Nanobody mutations at the interface with a bacterial NIPSNAP family protein

An arginine flanked by two aspartates in a loop is the most distinctive residue of the site studied here, which also takes in helical and strand surfaces. The target is a bacterial NIPSNAP family containing protein, possibly one domain of it, and the binder is a nanobody (VHH). All structures and binding effects come from computation, and none is measured.

Target sequence: MFLELRQYTTNPGQRDNWVQFMEETIIPFQVSKGMVIVGSFRGERERPDATQDENQYVWIRRFESESERERLYKAVYQSDEWVNNIAPRIPAMLDRDKIVVTRIEPTAASVIH

Starting binder: QVQLQESGGGLVQAGGSLRLSCAASGTLNSLEMMGWYRQAPGKQREWVAGITSAGNTFYADFVKGRFTISRDNAKNTVFLQMNSLKPEDTAVYYCNRQSARIDDTDDPWGKGTQVTVSS

The predicted pose of the binder on its target:
């Protein structure tokens, strides 16, 4: 069992659109294929000098094994719905050059697992 | 491994047209979208247009019907027809593939092709 910590930077002005797209389209679709989403977050909005936070989105997926991850990746990313309708909408909202993915495991104190 | 080369840029007067080409020197995956991007001096690179392997096309809002992306699978080439060019379209234009997996971040950028629109 491991988690994928996914850190995204949205295009300027696009974070609210991205969060809406994640919540209404991407997450429901991926969950419908069997993916487990354990967290979905945006950067803190209250800091005037935190321009990085204005475009920040973070989400966390859980996998039981590498073989499960590979199976679920195929089921999502090779689907007609993903390839033809979901993925093409992403470049307008998300900066692909700034995607960071880190594989992590929970520690004993973690409530996210 | 896919290598991409942009061409077709140049100097054009406002209101004019250019056609950019993106030649691929490898097999493109049928699950991949091809896209055009641009970067003006002092600005972040921005997405312009994309085309799926099935030929579905997508455009940034600022294009407003002026640009057309197309694909010739037999020649392994993607095109961007740019009409009604404006000075704000001046930039280096890049093509790149976009995997259907949004976590595929390791594709290198090519040198691009310069488009300069004079008033």
């Amino acid at each position: 069992m491991f988690l994928e910590l996914r850190q995204y930077t949205t295009n300027p002005g696009q974070r609210d659109n991205w969060v809406q797209f994640m919540e209404e389209t991407i997450i429901p679709f991926q969950v419908s294929k069997g993916m487990v989403i354990v967290g979905s977050f945006r950067g803190e909005r209250e800091r005037p000098d935190a321009t990085q936070d204005e475009n920040q989105y973070v989400w966390i997926r859980r996998f039981e094994s590498e073989s499960e991850r590979e199976r679920l990746y195929k089921a999502v990313y090779q689907s007609d719905e993903w390839v033809n309708n979901i993925a093409p909408r992403i470049p307008a909202m998300l900066d692909r050059d700034k995607i960071v993915v880190t594989r992590i495991e929970p520690t004993a104190a973690s409530v996210i697992h | 491994q896919v290598q991409l080369q942009e061409s077709g840029g140049g100097l054009v007067q406002a209101g004019g047209s250019l056609r950019l080409s993106c030649a691929a020197s490898g097999t493109l995956n049928s699950l991949e979208m091809m896209g055009w991007y641009r970067q003006a001096p002092g600005k972040q690179r921005e997405w312009v247009a994309g085309i799926t392997s099935a030929g579905n096309t997508f455009y940034a809002d600022f294009v407003k019907g002026r640009f057309t992306i197309s694909r010739d699978n037999a020649k392994n080439t993607v095109f961007l027809q740019m009409n009604s060019l404006k000075p704000e379209d001046t930039a280096v234009y890049y093509c790149n593939r976009q995997s259907a997996r949004i976590d595929d971040t390791d594709d290198p950028w090519g040198k691009g092709t310069q488009v300069t629109v004079s008033s």

Numbering runs sequentially along each chain and follows no antibody scheme. Initially, binder Met33, Trp47, Thr52, Phe58 and Gln98 cover a helical patch formed by target Pro88, Pro91 and Ala92. The binder's CDR3 reaches target Arg6, Tyr73, Tyr77, Trp82 and Ile90, while its framework Arg45 pairs with target Asp97, next to the loop arginine, Arg96. Each design is made from the best one so far, called the parent sequence, and compared with it.

1. What N56Y/D107Y does to predicted binding is strengthen it. In CDR2, binder Asn56 only grazes target Asn84, whereas Tyr56 lies against it, and binder Thr52 gains a hydrogen bond to the same residue. Position 107 in CDR3 has no steady contact before or after. The ring plausibly offers the target amide a broader surface, though neither mutation is tested alone. Both enter the parent sequence.

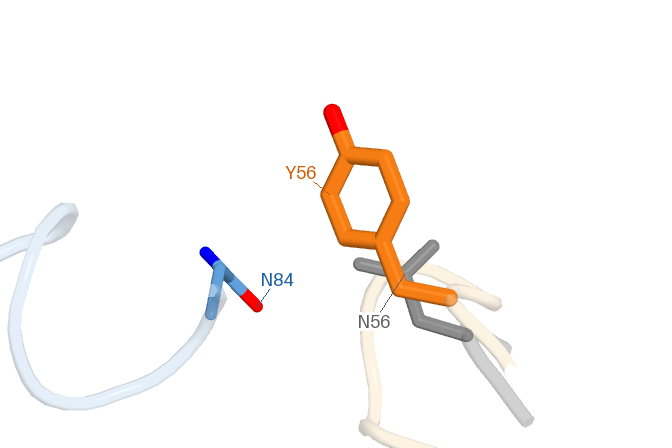
N56Y is shown near target Asn84, with the old side chain in gray, the new one in orange and target residues in blue. Here and below, any dashes link polar atoms that lie close in one sampled model; a bond that most other predictions lack is treated as absent in the text.

2. The Y56W change seems to hurt predicted binding. Binder Trp56 keeps only a marginal contact with target Asn84, against which tyrosine rests well. The larger indole may fit this spot poorly, suggesting that more aromatic surface is not enough. Tyr56 stays.

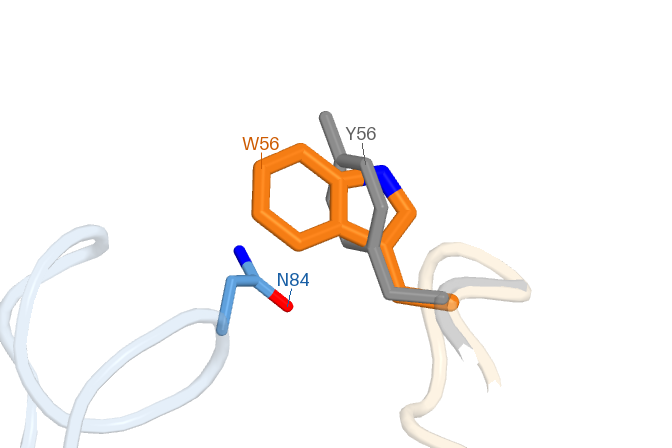
Y56W is shown with target Asn84.

3. In the S99N/D106S variant, the binder's modelled hold on the target is essentially unchanged. In CDR3, Asn99 forms a backbone hydrogen bond with target Arg96, which Ser99 only brushes. Replacing binder Asp106 removes a salt bridge to Arg96, but also an unfavorable approach to target Asp97. Binder Ile102 loses contact with target Ile99. These gains and losses may cancel, and neither mutation is kept.

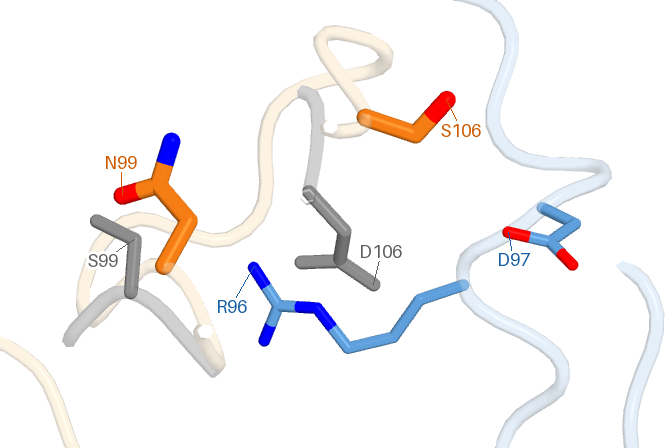
S99N/D106S is shown with target Arg96 and Asp97.

4. The effect of Y56F/D103A on computed binding, judged against the parent sequence, is neutral. Binder Phe56 meets target Asn84 much as tyrosine does. In CDR3, Ala103 trades the aspartate's salt bridge with target Arg6 for nonpolar contact with target Ile99. Binder Tyr37 and Trp109 settle against target Arg96, while binder Ile102 and Asp104 lose their contacts with Ile99 and Arg96, respectively. The new packing may offset the losses, and the parent sequence stands.

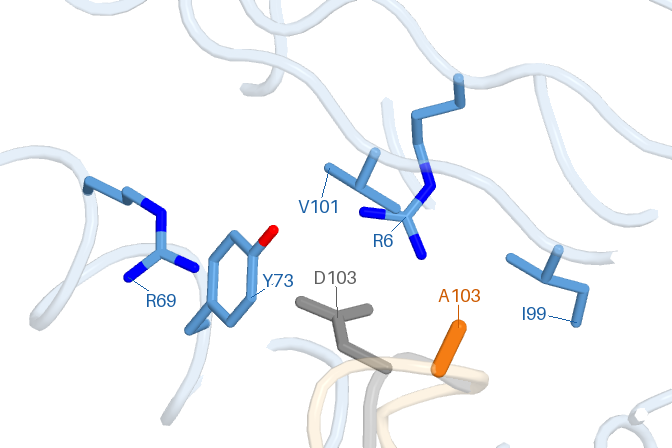
D103A is shown with target Arg6, Arg69, Tyr73, Ile99 and Val101.

5. The binder is changed by S99W/R101M, and a large impairment of binding is predicted. In CDR3, Trp99 adds packing with target Arg96 and Ile99, and Met101 retains the arginine's contact with target Tyr77. However, binder Leu31, Met33 and Thr52 come away from target Gln78, Pro91 and Pro88, respectively. Added bulk may displace the binder from the helices, although neither mutation can be singled out. Both are dropped.

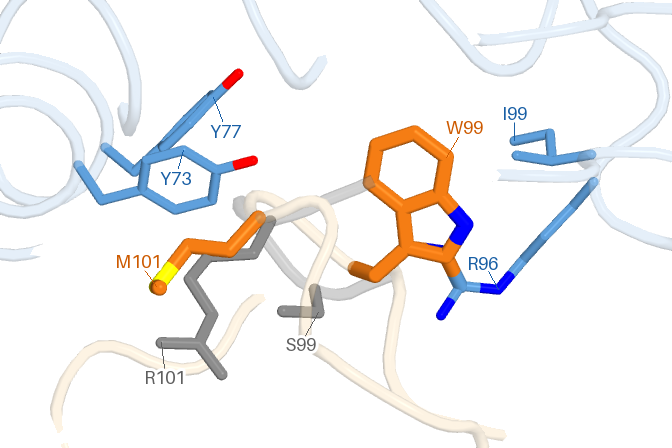
S99W/R101M is shown with target Tyr73, Tyr77, Arg96 and Ile99.

6. The Y56E variant is predicted to be a far worse binder than the parent sequence. Binder Glu56 hardly reaches target Asn84, and the hydrogen bond from binder Thr52 to that residue disappears. Binder Leu31 and Met33 also lose target Gln78 and Pro91. A flexible, charged side chain appears to be a poor substitute for the ring, so Tyr56 remains.

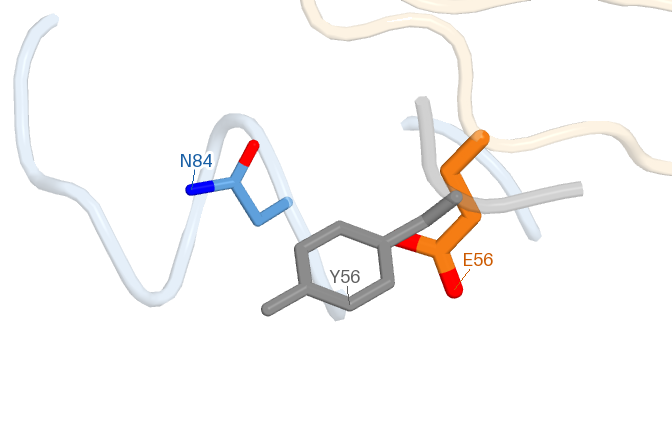
Y56E is shown with target Asn84.

7. What L31D does to modelled binding is strengthen it. In CDR1, Leu31 rests against target Gln78, whereas Asp31 only skims target Tyr77 and Val83. The gains lie in the binder's framework, where Tyr37 meets target Arg96 and Trp109 both contacts and hydrogen-bonds to target Asp97. Binder Asp104 loses a backbone hydrogen bond with Arg96. The benefit may come from a reseating of the binder, since the aspartate itself makes little contact. L31D joins the parent sequence.

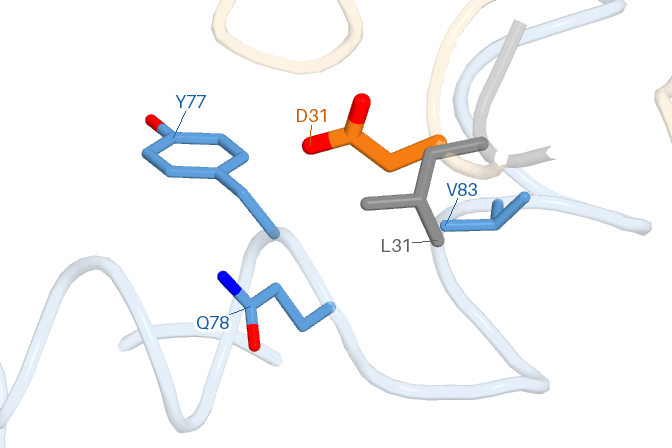
L31D is shown with target Tyr77, Gln78 and Val83.

8. The S30M change seems to hurt predicted binding badly. Ser30 in CDR1 lightly touches target Val83, and Met30 has no stable partner. Binder Met33, Tyr37 and Arg45 lose target Pro91, Arg96 and Asp97, respectively. Binder Ser99 and Asp106 gain polar bonds to Arg96, but Asp106 also nears the like charge of Asp97. Local contacts do not explain so broad a shift, and Ser30 is retained.

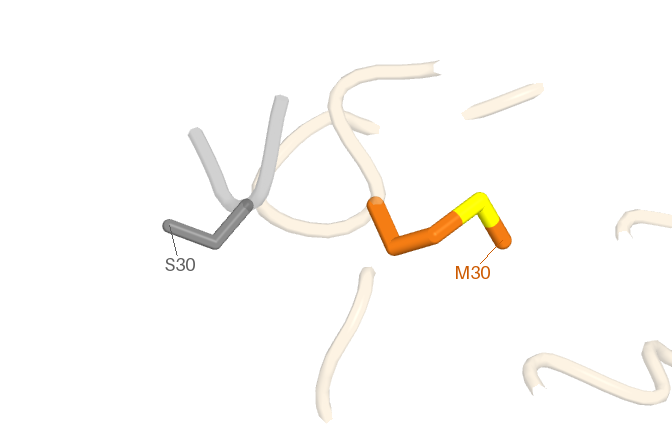
S30M is shown with the old binder laid onto the new pose and no target residue close enough to draw.

9. In the S53F variant, the binder's computed hold on the target is about the same. Neither serine nor phenylalanine at this CDR2 position makes lasting contact, so the ring presumably has nothing to bury itself against. The mutation is not carried forward.

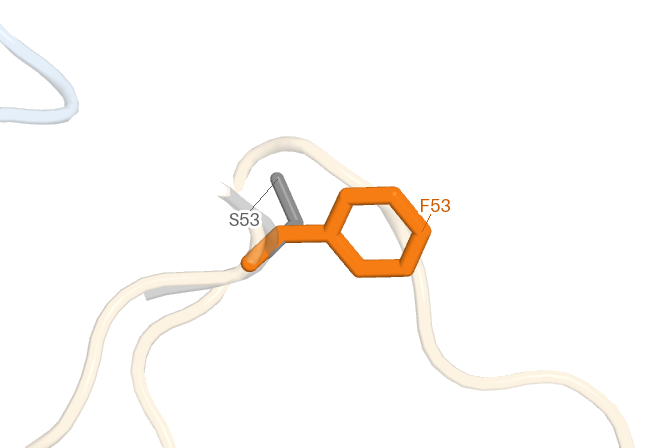
S53F is shown with no target residue close enough to draw.

10. The effect of R101S on predicted binding, judged against the parent sequence, is a reduction. Binder Arg101 lies against target Tyr73 and Tyr77 and has a backbone hydrogen bond with target Arg6. Ser101 keeps only the Tyr77 contact. Binder Asp103 gains a salt bridge to target Arg69 and a hydrogen bond to Tyr73, apparently too little to compensate. The parent sequence is unchanged.

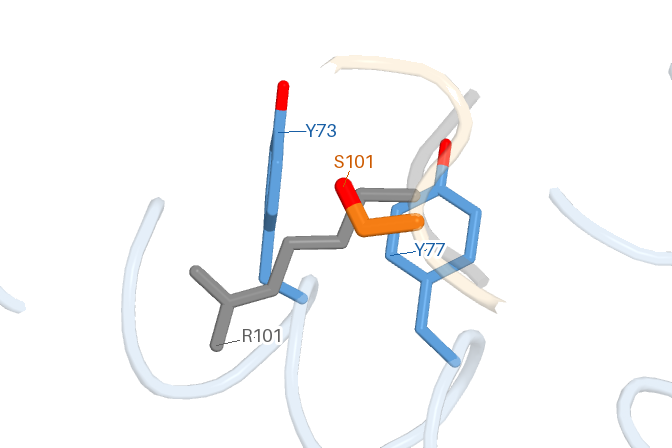
R101S is shown with target Tyr73 and Tyr77.

11. The binder is changed by R101S/D104I, and what follows in the model is severe impairment of binding. Binder Ser101 again keeps only target Tyr77. In CDR3, Asp104 contacts target Val101 and hydrogen-bonds to its backbone, whereas Ile104 makes a backbone hydrogen bond with target Arg96. Binder Asp106 gains a salt bridge to Arg96, but binder Met33 and Tyr37 lose target Pro91 and Arg96. The drop exceeds that for R101S alone, suggesting a cost to removing the polar side chain at 104. Neither mutation is kept.

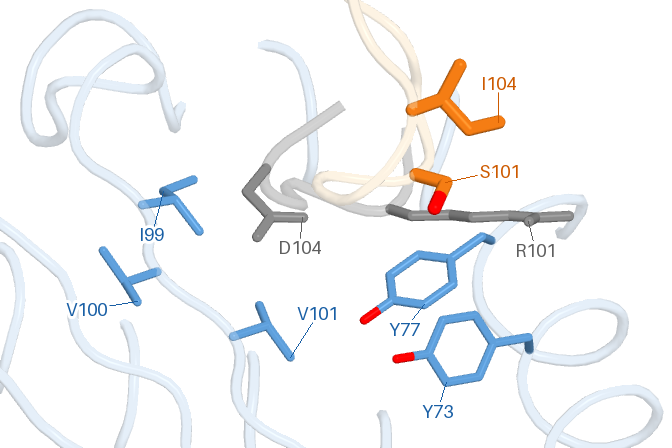
R101S/D104I is shown with target Tyr73, Tyr77, Ile99, Val100 and Val101.

12. The M33W/Q98V variant is predicted to bind far worse than the parent sequence. Met33 in CDR1 normally covers target Pro88 and Pro91, and Gln98 in CDR3 touches Pro91 and hydrogen-bonds to the backbone of target Ala87. The variant cannot be placed reliably on the target, so its contacts are unknown. Tryptophan may crowd the prolines, and valine has no polar side chain, but their effects cannot be separated. Both are discarded.

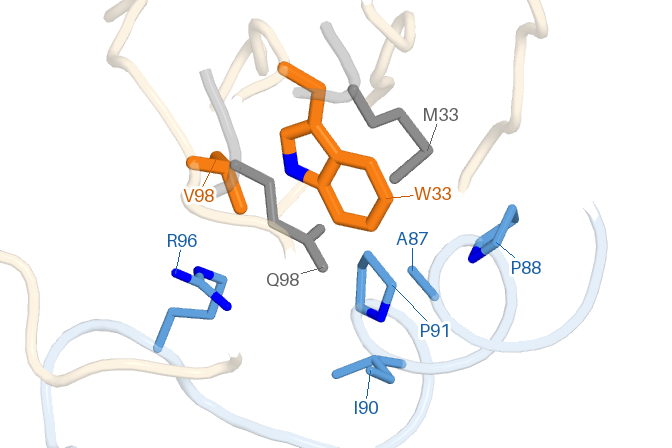
M33W/Q98V is shown with target Ala87, Pro88, Ile90, Pro91 and Arg96.

13. What Y56F/Y107R does to computed binding is weaken it. Binder Phe56 preserves the contact with target Asn84. Binder Tyr107 only grazes target Arg96, while Arg107 forms a salt bridge with target Asp97. Binder Ser99 and Arg101 gain backbone hydrogen bonds with Arg96, but framework Tyr37 loses that residue, and framework Arg45 and Trp109 lose their bonds to Asp97. The new arginine may compete with them, although the paired mutations leave the cause uncertain. The parent sequence stands.

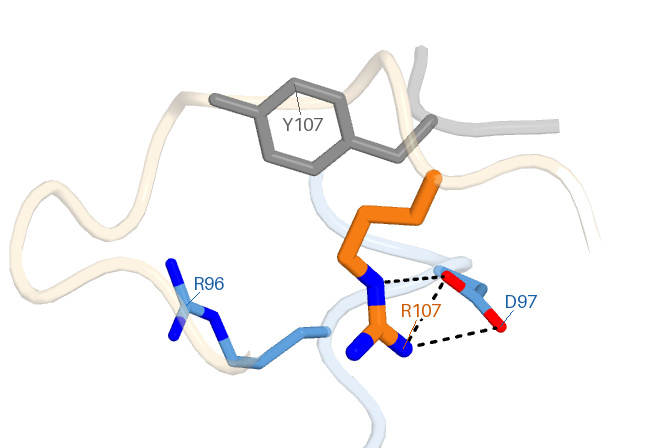
Y107R is shown with target Arg96 and Asp97.

14. The R101S/I102F change seems to help predicted binding. In CDR3, Phe102 extends the isoleucine's contact with target Ile90 to Pro91 and Ile99, though it lacks the former backbone hydrogen bond with target Arg6. Binder Ser101 here retains target Arg6, Tyr73 and Tyr77. Binder Gln98 leaves target Ala87 and Pro91 and, like binder Tyr37, hydrogen-bonds to target Arg96, while binder Asp103 pairs with target Arg69. Because R101S alone is unfavorable, the gain points to Phe102, which probably fills this hydrophobic patch better. Both mutations enter the parent sequence.

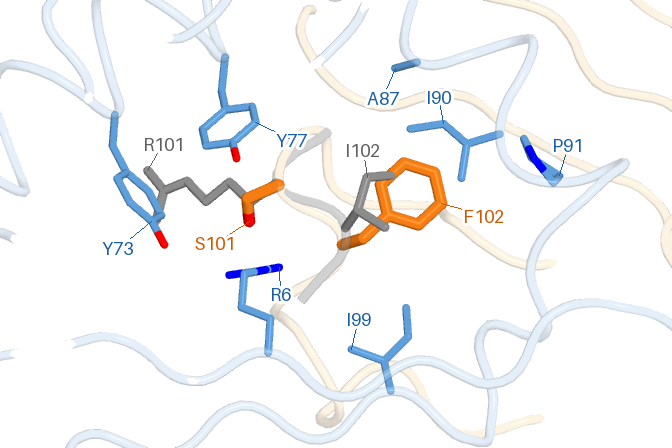
R101S/I102F is shown with target Arg6, Tyr73, Tyr77, Ala87, Ile90, Pro91 and Ile99.

15. In the Y56I/R97N variant, the binder's predicted hold on the target is weaker. Binder Ile56 still contacts target Asn84, and Asn97 in CDR3 keeps the backbone hydrogen bond with target Arg96. Binder Asp31 and Gln98 pick up target Gln78 and Pro91, but Gln98 loses its bond to Arg96, and binder Thr52 and Phe102 lose target Pro88 and Pro91. Poorer coverage of the prolines may be responsible, through either mutation. Neither is retained.

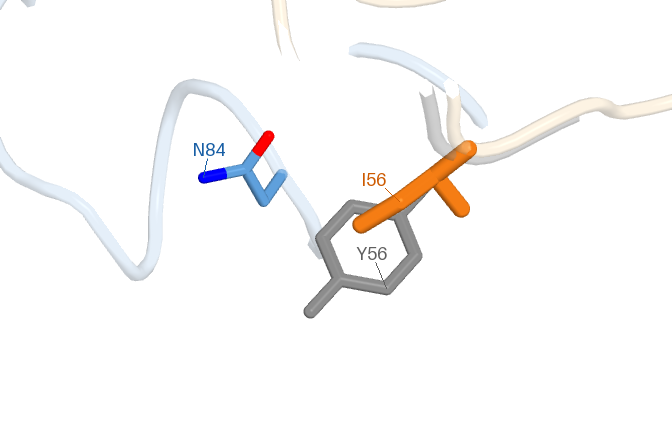
Y56I is shown with target Asn84.

16. The effect of S101N on modelled binding, judged against the parent sequence, is a reduction. Binder Asn101 makes the same contacts as serine with target Arg6, Tyr73 and Tyr77, so these do not explain the result. Binder Tyr37 and Gln98 lose their hydrogen bonds to target Arg96, which hints at a subtle shift of CDR3. Ser101 stays.

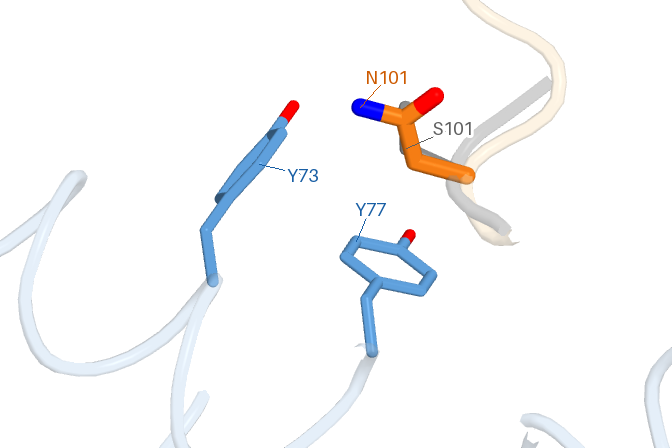
S101N is shown with target Tyr73 and Tyr77.

17. The binder is changed by Y56S/A100F, and binding is expected to be greatly impaired. Binder Ser56 no longer holds target Asn84. In CDR3, Ala100 sits against target Tyr77 with a backbone hydrogen bond to target Trp82, whereas Phe100 only brushes Tyr77 and target Ala87. The bonds from binder Arg45 and Thr52 to target Asp97 and Asn84 also vanish. Too little side chain at 56, too much at 100, or both could account for this. The pair is dropped.

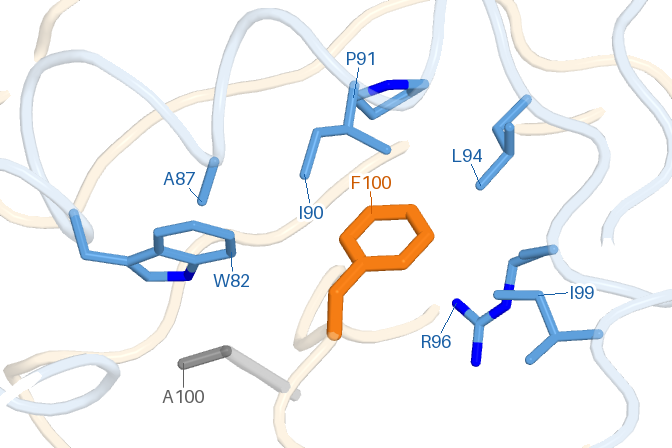
A100F is shown with target Trp82, Ala87, Ile90, Pro91, Leu94, Arg96 and Ile99.

18. The Y107R variant is predicted to be about as good a binder as the parent sequence. Like tyrosine, binder Arg107 only skims target Arg96, and the salt bridge seen in design 13 is absent. Binder Gln98 and Asp104 close against Arg96, the latter forming a salt bridge, while binder Asp103 loses its pairing with target Arg69. Position 107 appears tolerant in this background, and Tyr107 is kept.

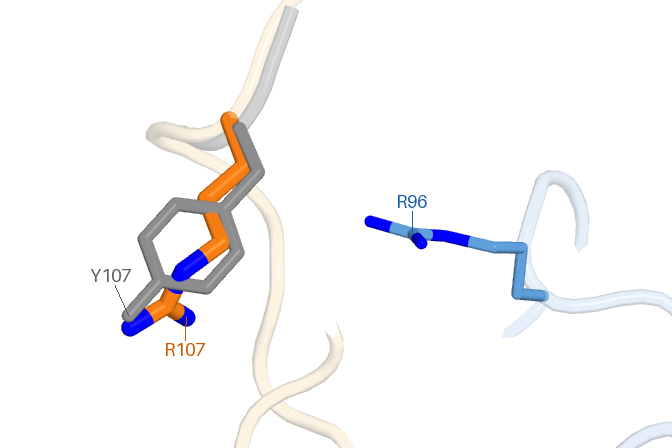
Y107R is shown with target Arg96.

19. What F58N does to predicted binding is weaken it sharply. Phe58 in CDR2 lies against target Pro88, and with Asn58 the model finds no dependable binding arrangement. Aromatic rings stack well on proline, and a small polar amide probably cannot replace that surface. Phe58 remains.

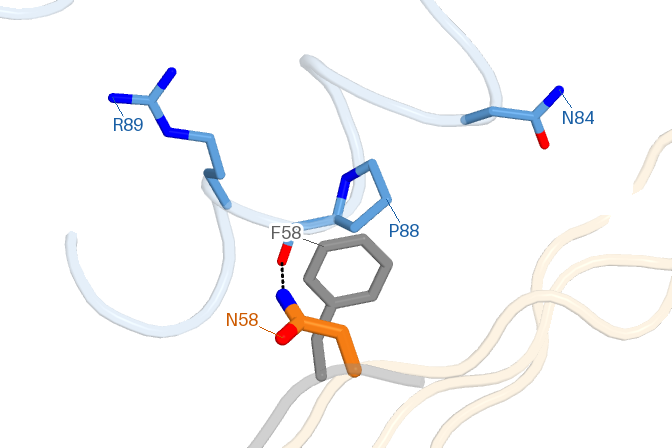
F58N is shown with target Asn84, Pro88 and Arg89.

The best design overall is design 14, which carries L31D/N56Y/R101S/I102F/D107Y relative to the start. It is predicted to bind far better than the starting nanobody, and its interface is modelled with confidence.

Final binder: QVQLQESGGGLVQAGGSLRLSCAASGTLNSDEMMGWYRQAPGKQREWVAGITSAGYTFYADFVKGRFTISRDNAKNTVFLQMNSLKPEDTAVYYCNRQSASFDDTDYPWGKGTQVTVSS

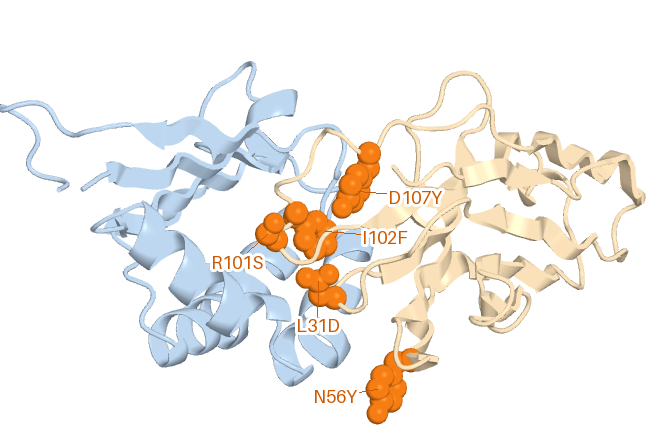
The final complex is shown with the target in pale blue, the binder in pale orange and side chains that differ from the start as orange spheres.

The predictions favor nonpolar coverage of the target's prolines and neighboring isoleucines. Binder Phe58 on target Pro88 and binder Phe102 against target Ile90, Pro91 and Ile99 have the most direct support, with binder Met33 and Trp47 completing the cover. At binder position 56, tyrosine is favored against target Asn84, beside the hydrogen bond from binder Thr52. Phenylalanine keeps that packing, while tryptophan and glutamate fare worse.

Around the target's charged loop, the favored design places binder Tyr37 and Gln98 at Arg96, and binder Arg45 and Trp109 at Asp97. Near target Tyr77 and Trp82 it uses a small Ala100, followed by Ser101, which is favored only together with Phe102. Binder Asp103 complements target Arg6 and Arg69, although an earlier parent sequence tolerates its loss. In CDR1, the predictions prefer aspartate to leucine at 31.

The predictions argue against methionine at binder position 30, asparagine at 58 or 101, and isoleucine at 104 alongside Ser101. Large aromatic residues at 33, 99 and 100 are also suspect, though each is tested only with another mutation. An added salt bridge or packing contact is not enough by itself, as several such gains accompany weaker predicted binding when contacts with the prolines or the charged loop are lost.